# Antibody variants against a MSMEG_0570 family protein

An arginine projects from a helix of the target, a MSMEG_0570 family nitrogen starvation response protein, and meets glutamates from both chains of the starting antibody Fv. All structures and binding effects described here are computed rather than measured, and may be mistaken.

Target sequence: MPAMTYQLRWPDQTVMPCYSPSLIVRERLRPGPMRLDAFLVEIRDCMQIASERVRAKYGFACSAAAEQLAQIEATATRFAPESRIELLPFDPA

Starting Fv: VH: QVQLVQSGAEVKKPGSSVKVSCKASGGTFSNYDIHWVRQAPGQGLEWIGRILLENGNTNYNQKFKGRATITADKSTSTAYMELSSLRSEDTAVYYCAREGDNSDIAFAYWGQGTLVTVSS VL: QIQLTQSPSSLSASVGDRVTITCSASSSILYVYWYQQKPGKAPKAWIYYTRKLQSGVPSRFSGSGSGTDYTLTISSLQPEDFATYYCQQESGDTLTFGGGTKVEIK

The prefixes H: and L: mark the heavy and light chains; unprefixed residues, such as that arginine, Arg53, belong to the target. Numbering is sequential along each chain. Each candidate is built on and compared with the reference, the best design so far.

## CDR-H2 and the light-chain flank

The predicted binding call for H:leucine 52 to proline with H:glutamate 54 to arginine is a loss. In the reference CDR-H2, H:Leu52 rests against Tyr58 and H:Glu54 hydrogen-bonds to it. The candidate cannot be placed reliably, so either the backbone constraint or the charge reversal could be responsible. The starting design remains the reference.

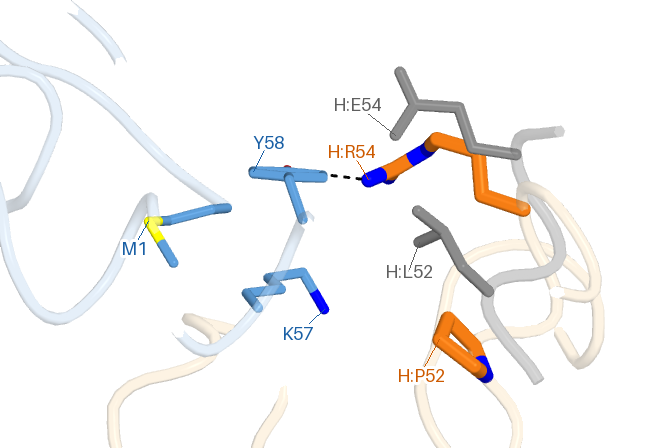
H:leucine 52 to proline and H:glutamate 54 to arginine, with old side chains gray, new ones orange, and target residues Met1, Lys57 and Tyr58 blue. Here and below, any dashes link polar atoms that lie close in one sampled model; the text counts only contacts that most of the models share.

For binding to the target, L:lysine 52 to glycine is predicted to be beneficial. The CDR-L2 lysine lies against Glu27 and forms a salt bridge with it, whereas glycine hardly reaches it. The contacts do not explain the gain, although glycine may let the loop settle differently. This candidate becomes the reference.

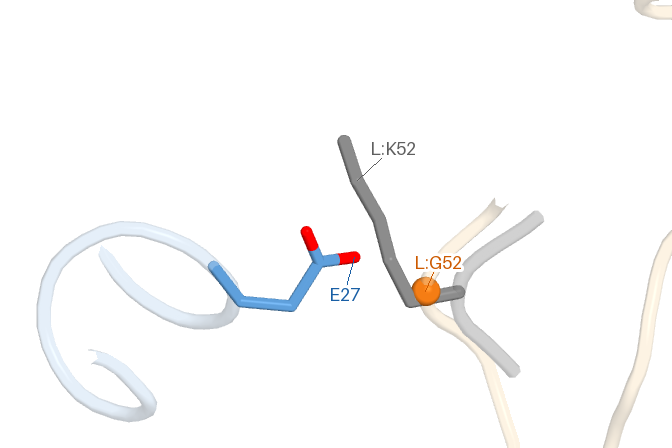
L:lysine 52 to glycine beside Glu27.

Consider L:leucine 30 to tyrosine with L:glycine 52 to lysine, which is expected to worsen binding greatly. L:Leu30 in CDR-L1 leans on Gln48 and Glu52, and no dependable complex emerges after the swaps. Restoring lysine undoes the preceding gain, and the size of the loss suggests that tyrosine adds a cost. Neither is kept.

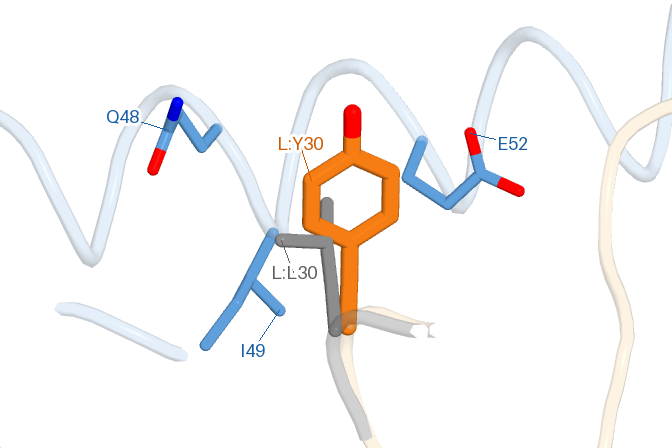
L:leucine 30 to tyrosine, overlaid on the reference pose near Gln48, Ile49 and Glu52.

## The third loops around Arg53

If the binder is given H:isoleucine 105 to leucine, it is predicted to bind worse. Both isomers only graze Arg53 from CDR-H3, but elsewhere H:Asp33 loses its packing against Lys57 and L:Ser91 its hydrogen bond to Glu52. The altered branching may shift neighbouring loops. Isoleucine stays.

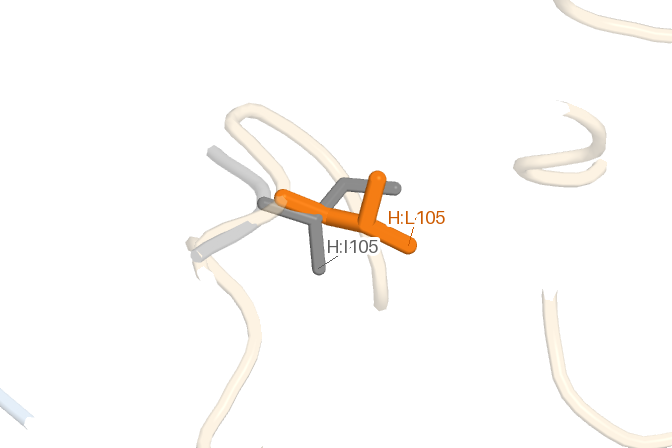
H:isoleucine 105 to leucine, with no target residue near enough to draw.

The computed call for L:glutamate 90 to isoleucine with L:serine 91 to tryptophan is a large loss. In CDR-L3, L:Glu90 pairs with Arg53 and contacts Ala56, L:Ser91 hydrogen-bonds to Glu52, and their backbones bond to Arg55. The candidate has no trustworthy placement and is dropped. Bulky hydrophobic side chains plausibly suit this charged patch poorly.

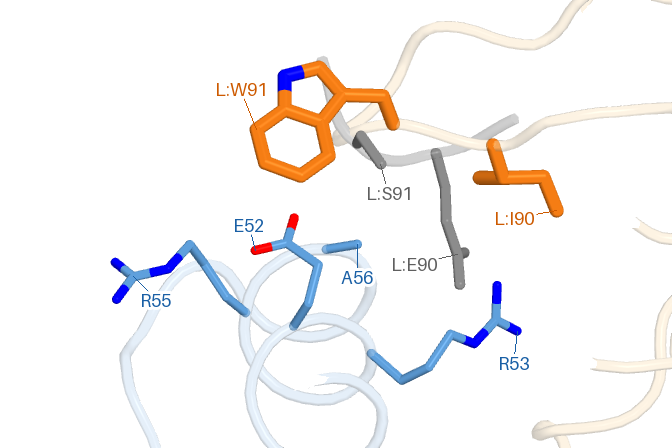
L:glutamate 90 to isoleucine and L:serine 91 to tryptophan near Glu52, Arg53, Arg55 and Ala56.

For modelled binding, the combination of H:aspartate 104 to threonine, H:alanine 106 to leucine and L:leucine 30 to phenylalanine is beneficial. H:Asp104 lies against Leu23 and bonds to its backbone; threonine instead hydrogen-bonds to Glu27, which may prefer an uncharged neighbour. H:Leu106 remains marginal to Arg53, and L:Phe30 preserves the contacts with Gln48 and Glu52. Elsewhere, H:Asp33 and H:Glu99 lose packing against Lys57, while salt bridges form from H:Asp33 to Lys57 and from L:Arg51 to Glu42 and Asp45. No swap can be credited alone, and all three enter the reference.

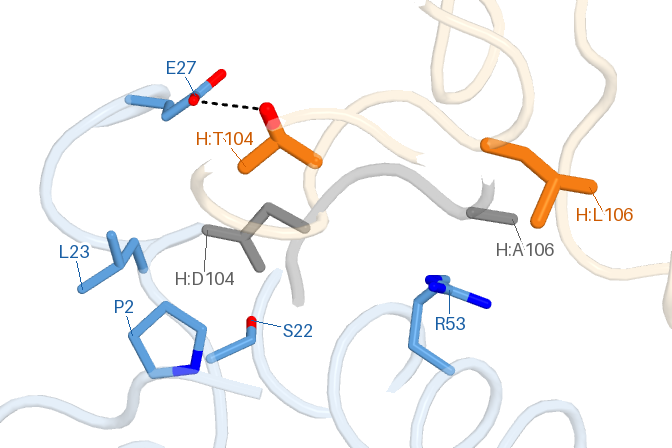
H:aspartate 104 to threonine and H:alanine 106 to leucine near Leu23, Glu27 and Arg53.

Consider H:serine 103 to glycine with H:threonine 104 to tyrosine, which is predicted to worsen binding. The serine's contact with Met1 gives way to a backbone hydrogen bond to Arg53, while tyrosine keeps the Glu27 bond and adds contact with Leu23. These contacts do not account for the loss; glycine may make CDR-H3 too mobile. The reference stands.

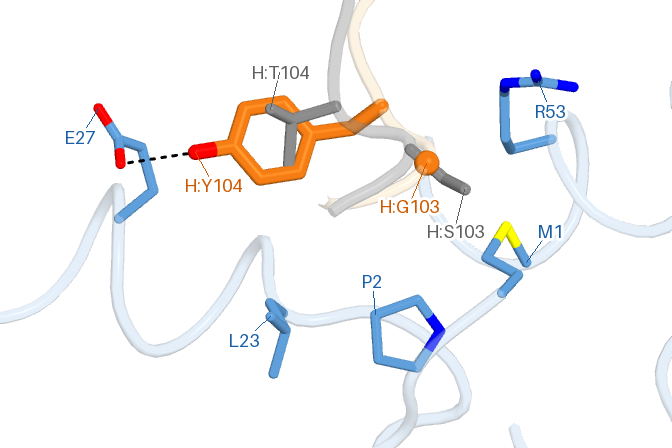
H:serine 103 to glycine and H:threonine 104 to tyrosine near Met1, Leu23, Glu27 and Arg53.

## The Glu42 and Lys57 sides

If the binder is given L:arginine 51 to phenylalanine, it is expected to bind far worse. This CDR-L2 arginine lies against Arg28 despite their like charges, and forms salt bridges with Glu42 and Asp45. Phenylalanine yields no reliable pose, suggesting that the attraction to these acids outweighs the repulsion. Arginine is retained.

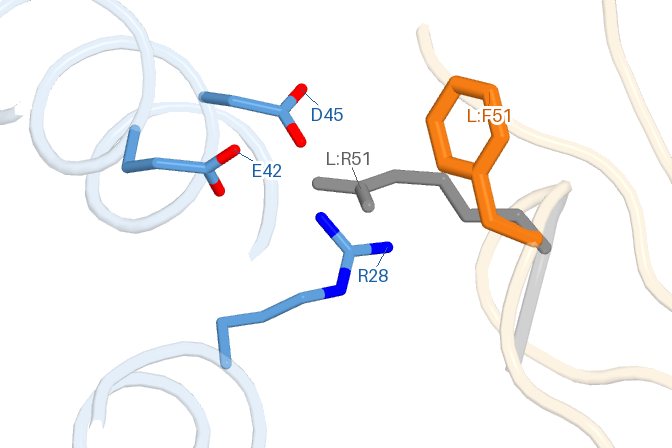
L:arginine 51 to phenylalanine, overlaid on the reference pose near Arg28, Glu42 and Asp45.

The predicted call for H:leucine 52 to asparagine with H:serine 103 to tyrosine is a loss. Leucine contacts Lys57 and Tyr58, whereas asparagine only brushes Lys57. Tyrosine keeps Met1, reaches Pro2 and Lys57, and bonds through its backbone to Arg53. H:Arg50 gains a bond to the Ala56 backbone, but H:Glu54 loses its bond to Tyr58 and H:Asn102 its contact with Leu23. The larger ring may gain contacts at its neighbours' expense. Neither swap is kept.

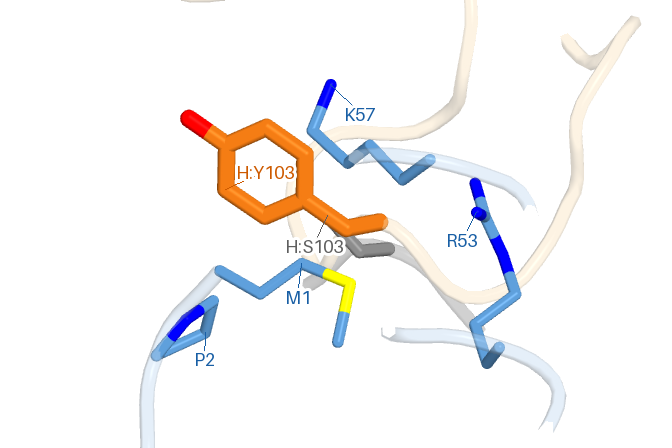
H:serine 103 to tyrosine near Met1, Pro2, Arg53 and Lys57.

For predicted binding, H:leucine 52 to threonine is about neutral. Threonine also withdraws from Tyr58 and only skims Lys57, and H:Arg50 again bonds to the Ala56 backbone. The leucine's packing thus appears dispensable, or offset by that bond. The reference keeps leucine.

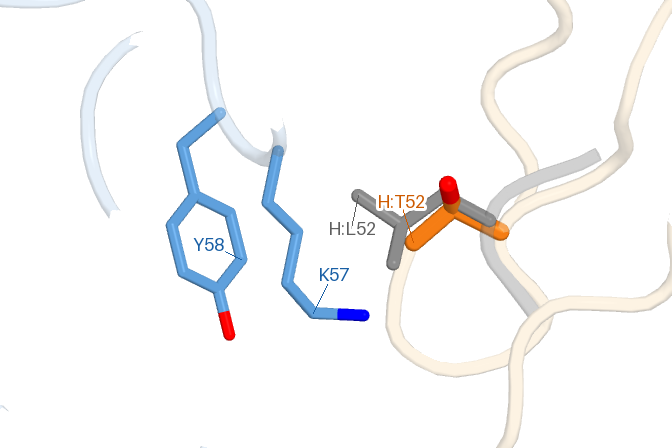
H:leucine 52 to threonine beside Lys57 and Tyr58.

Consider H:aspartate 33 to asparagine with H:leucine 106 to proline, which is expected to improve binding. In CDR-H1, the salt bridge to Lys57 becomes a hydrogen bond to its backbone. Proline, like leucine, scarcely meets Arg53, but may stiffen CDR-H3. The H:Asn31 backbone now bonds to Lys57, H:Glu99 again rests against that lysine, and H:Asn102 reaches Pro2. Lost are the H:Leu52 contact with Lys57, the H:Glu54 bond to Tyr58 and the L:Arg51 bridge to Asp45. The swaps cannot be separated, and both enter the reference.

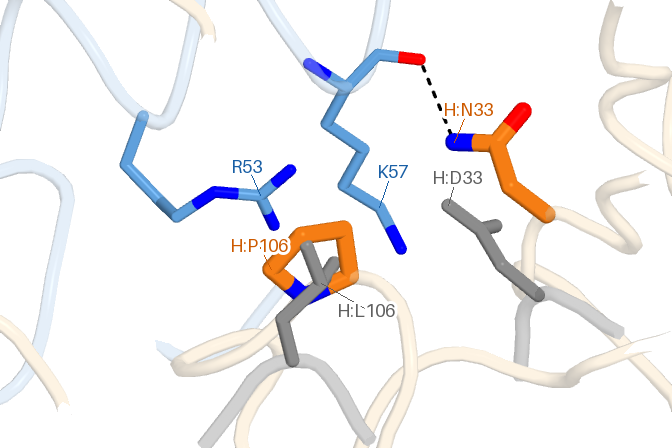
H:aspartate 33 to asparagine and H:leucine 106 to proline near Arg53 and Lys57.

## CDR-H3 and the light-chain contacts

If the binder is given H:asparagine 102 to aspartate, L:tyrosine 31 to phenylalanine and L:tyrosine 49 to proline, it is predicted to bind far worse. H:Asn102 contacts Pro2, and L:Tyr31 covers Ile49 and Glu52. L:Tyr49 in CDR-L2 nestles among Ile24, Ile49 and Arg53, its backbone bonded to Arg28. The candidate's placement is unresolved, and it is discarded. Losing the L:Tyr49 ring is a plausible cause, but the added charge or missing hydroxyl may also matter.

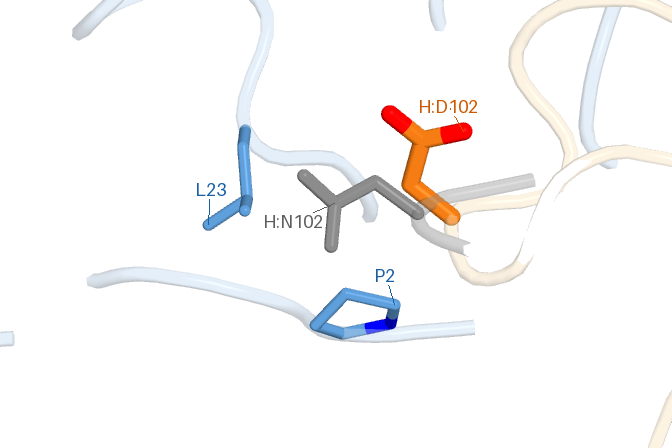
H:asparagine 102 to aspartate, overlaid on the reference pose near Pro2 and Leu23.

The computed call for H:asparagine 102 to valine, L:arginine 51 to glutamine and L:serine 91 to histidine is a large loss. The Fv adopts a different pose, with valine away from Pro2 and faintly touching Met34. Neither new light-chain residue engages the target steadily, so their predecessors' links to Arg28, Glu42 and Arg55 vanish. This fits a need for the arginine's charge without isolating it. The reference is unchanged.

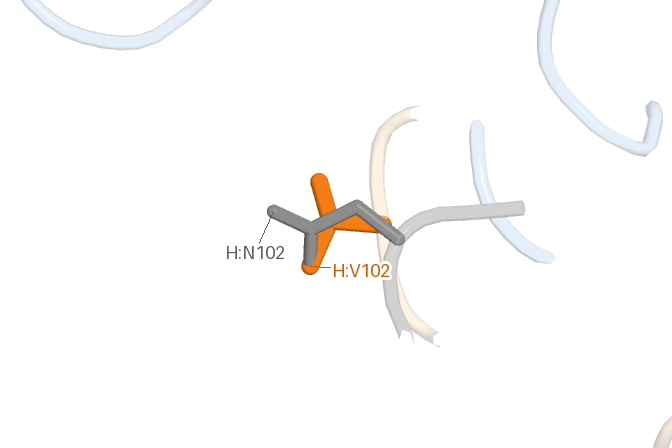
H:asparagine 102 to valine, with the reference binder laid onto the new pose and no target residue near enough to draw.

For modelled binding, H:threonine 104 to tryptophan with L:tyrosine 33 to glutamate is strongly detrimental. In the current reference, both original residues sit at the fringe of Arg53, from CDR-H3 and CDR-L1 respectively. No convincing complex forms; tryptophan may crowd the site, or glutamate may remove aromatic support for the loops. Both are set aside.

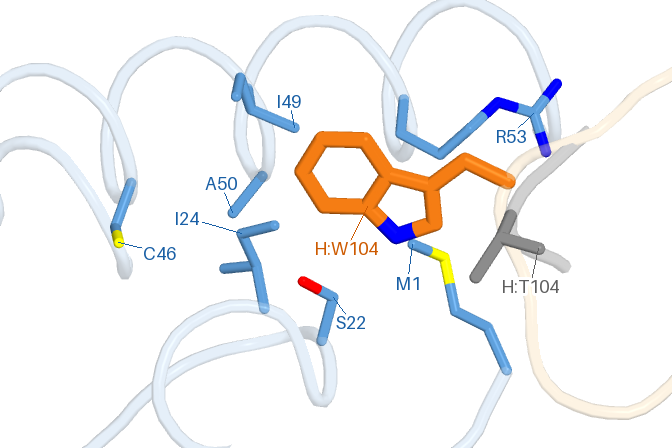
H:threonine 104 to tryptophan, overlaid on the reference pose near Ile24, Ile49 and Arg53.

Consider L:tyrosine 31 to alanine, which is predicted to worsen binding sharply. A methyl group cannot replace the CDR-L1 ring lying across Ile49 and Glu52, and the pose becomes uncertain. This single swap isolates the tyrosine's importance, probably as a cover for the helix surface. Tyrosine stays.

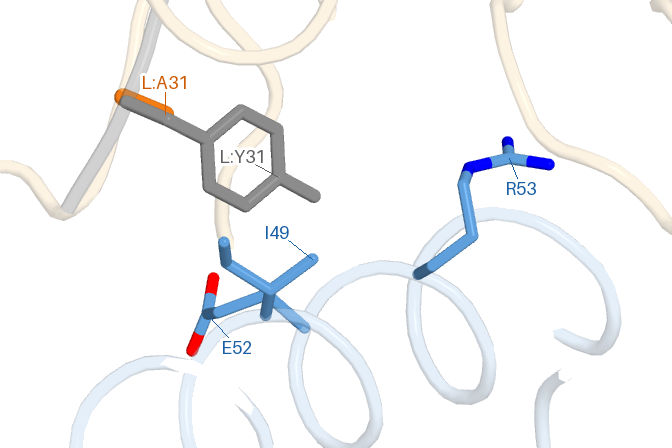
L:tyrosine 31 to alanine, overlaid on the reference pose near Ile49, Glu52 and Arg53.

If the binder is given H:tyrosine 32 to serine, L:tyrosine 31 to isoleucine and L:serine 91 to threonine, it is expected to bind far worse. H:Tyr32 in CDR-H1 only grazes Lys57, and L:Ser91 holds Arg55 through its backbone. The candidate lacks a credible pose and is not kept. Removing the ring over Ile49 may again be costly, though the other swaps could contribute.

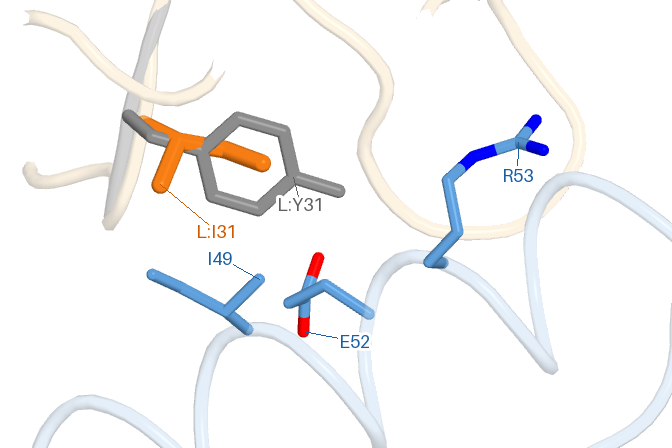
L:tyrosine 31 to isoleucine, overlaid on the reference pose near Ile49, Glu52 and Arg53.

## The heavy-chain loops beside Arg53 and Lys57

The predicted call for H:asparagine 33 to arginine, H:arginine 50 to glutamine and H:serine 103 to phenylalanine is a large loss. H:Asn33 bonds to the Lys57 backbone, and H:Arg50 in CDR-H2 skirts Ala56 through Gly59. H:Ser103 contacts Met1, hydrogen-bonds to Lys57 and bonds through its backbone to Arg53. The new contacts cannot be established, but adding a positive charge and removing a hydroxyl beside Lys57 are both plausibly unfavourable. The reference holds.

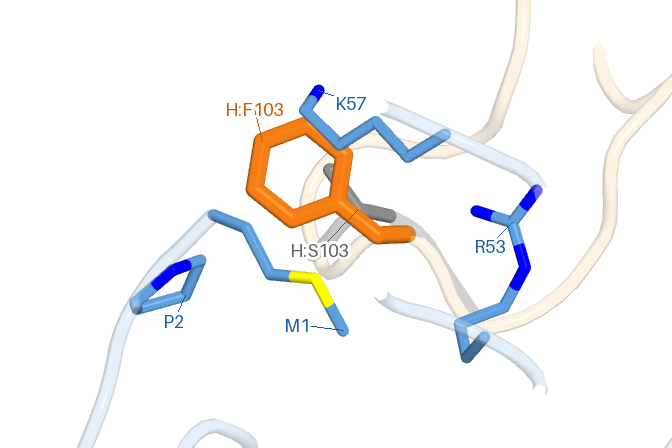
H:serine 103 to phenylalanine, overlaid on the reference pose near Met1, Pro2, Arg53 and Lys57.

For binding to the target, H:proline 106 to glutamine is computed to be strongly detrimental. Proline has minimal contact with Arg53, yet with glutamine the complex is poorly defined. Its contribution therefore probably lies in shaping CDR-H3, and it is retained.

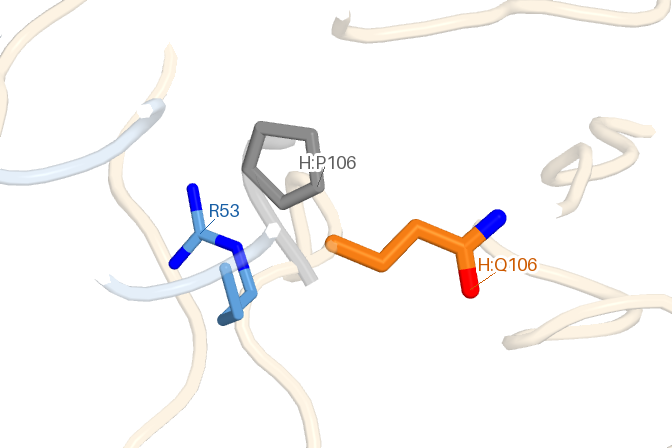
H:proline 106 to glutamine, overlaid on the reference pose near Arg53.

## The whole interface

The best design carries H:Asn33, H:Thr104, H:Pro106, L:Phe30 and L:Gly52. It is predicted to bind far better than the start, with moderate confidence in the modelled interface.

Final Fv: VH: QVQLVQSGAEVKKPGSSVKVSCKASGGTFSNYNIHWVRQAPGQGLEWIGRILLENGNTNYNQKFKGRATITADKSTSTAYMELSSLRSEDTAVYYCAREGDNSTIPFAYWGQGTLVTVSS VL: QIQLTQSPSSLSASVGDRVTITCSASSSIFYVYWYQQKPGKAPKAWIYYTRGLQSGVPSRFSGSGSGTDYTLTISSLQPEDFATYYCQQESGDTLTFGGGTKVEIK

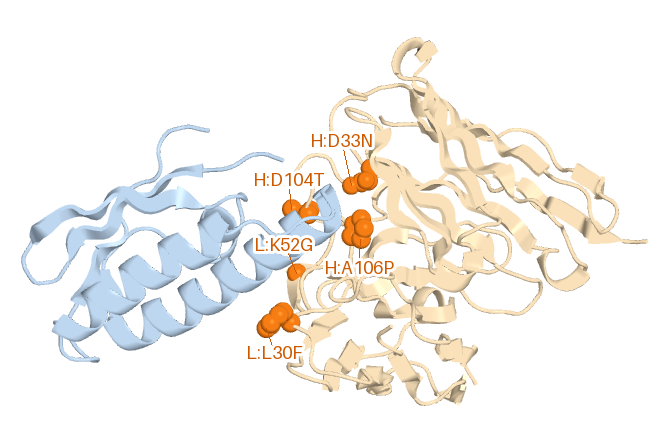
The final complex, with the target pale blue, the binder pale orange and side chains that differ from the start as orange spheres.

The predictions favor aromatic cover over Ile49, most clearly from L:Tyr31 and probably from L:Tyr49, with L:Phe30 alongside on Gln48 and Glu52. They also favor complementary charges, notably L:Arg51 toward Glu42. In the model, L:Glu90 and H:Glu99 pair with Arg53, and H:Glu99 also with Lys57, although neither is varied alone. Compact polar residues, H:Asn33 and H:Ser103, supply hydrogen bonds around Lys57.

Loop shape appears to matter as well: L:Gly52, H:Ile105 and H:Pro106 are preferred despite little direct contact, whereas H:Leu52 can give way to threonine. The predictions argue against removing the L:Tyr31 ring or the L:Arg51 charge and, on the weaker evidence of combined swaps, against bulky replacements for L:Glu90, L:Ser91, H:Ser103 and H:Thr104.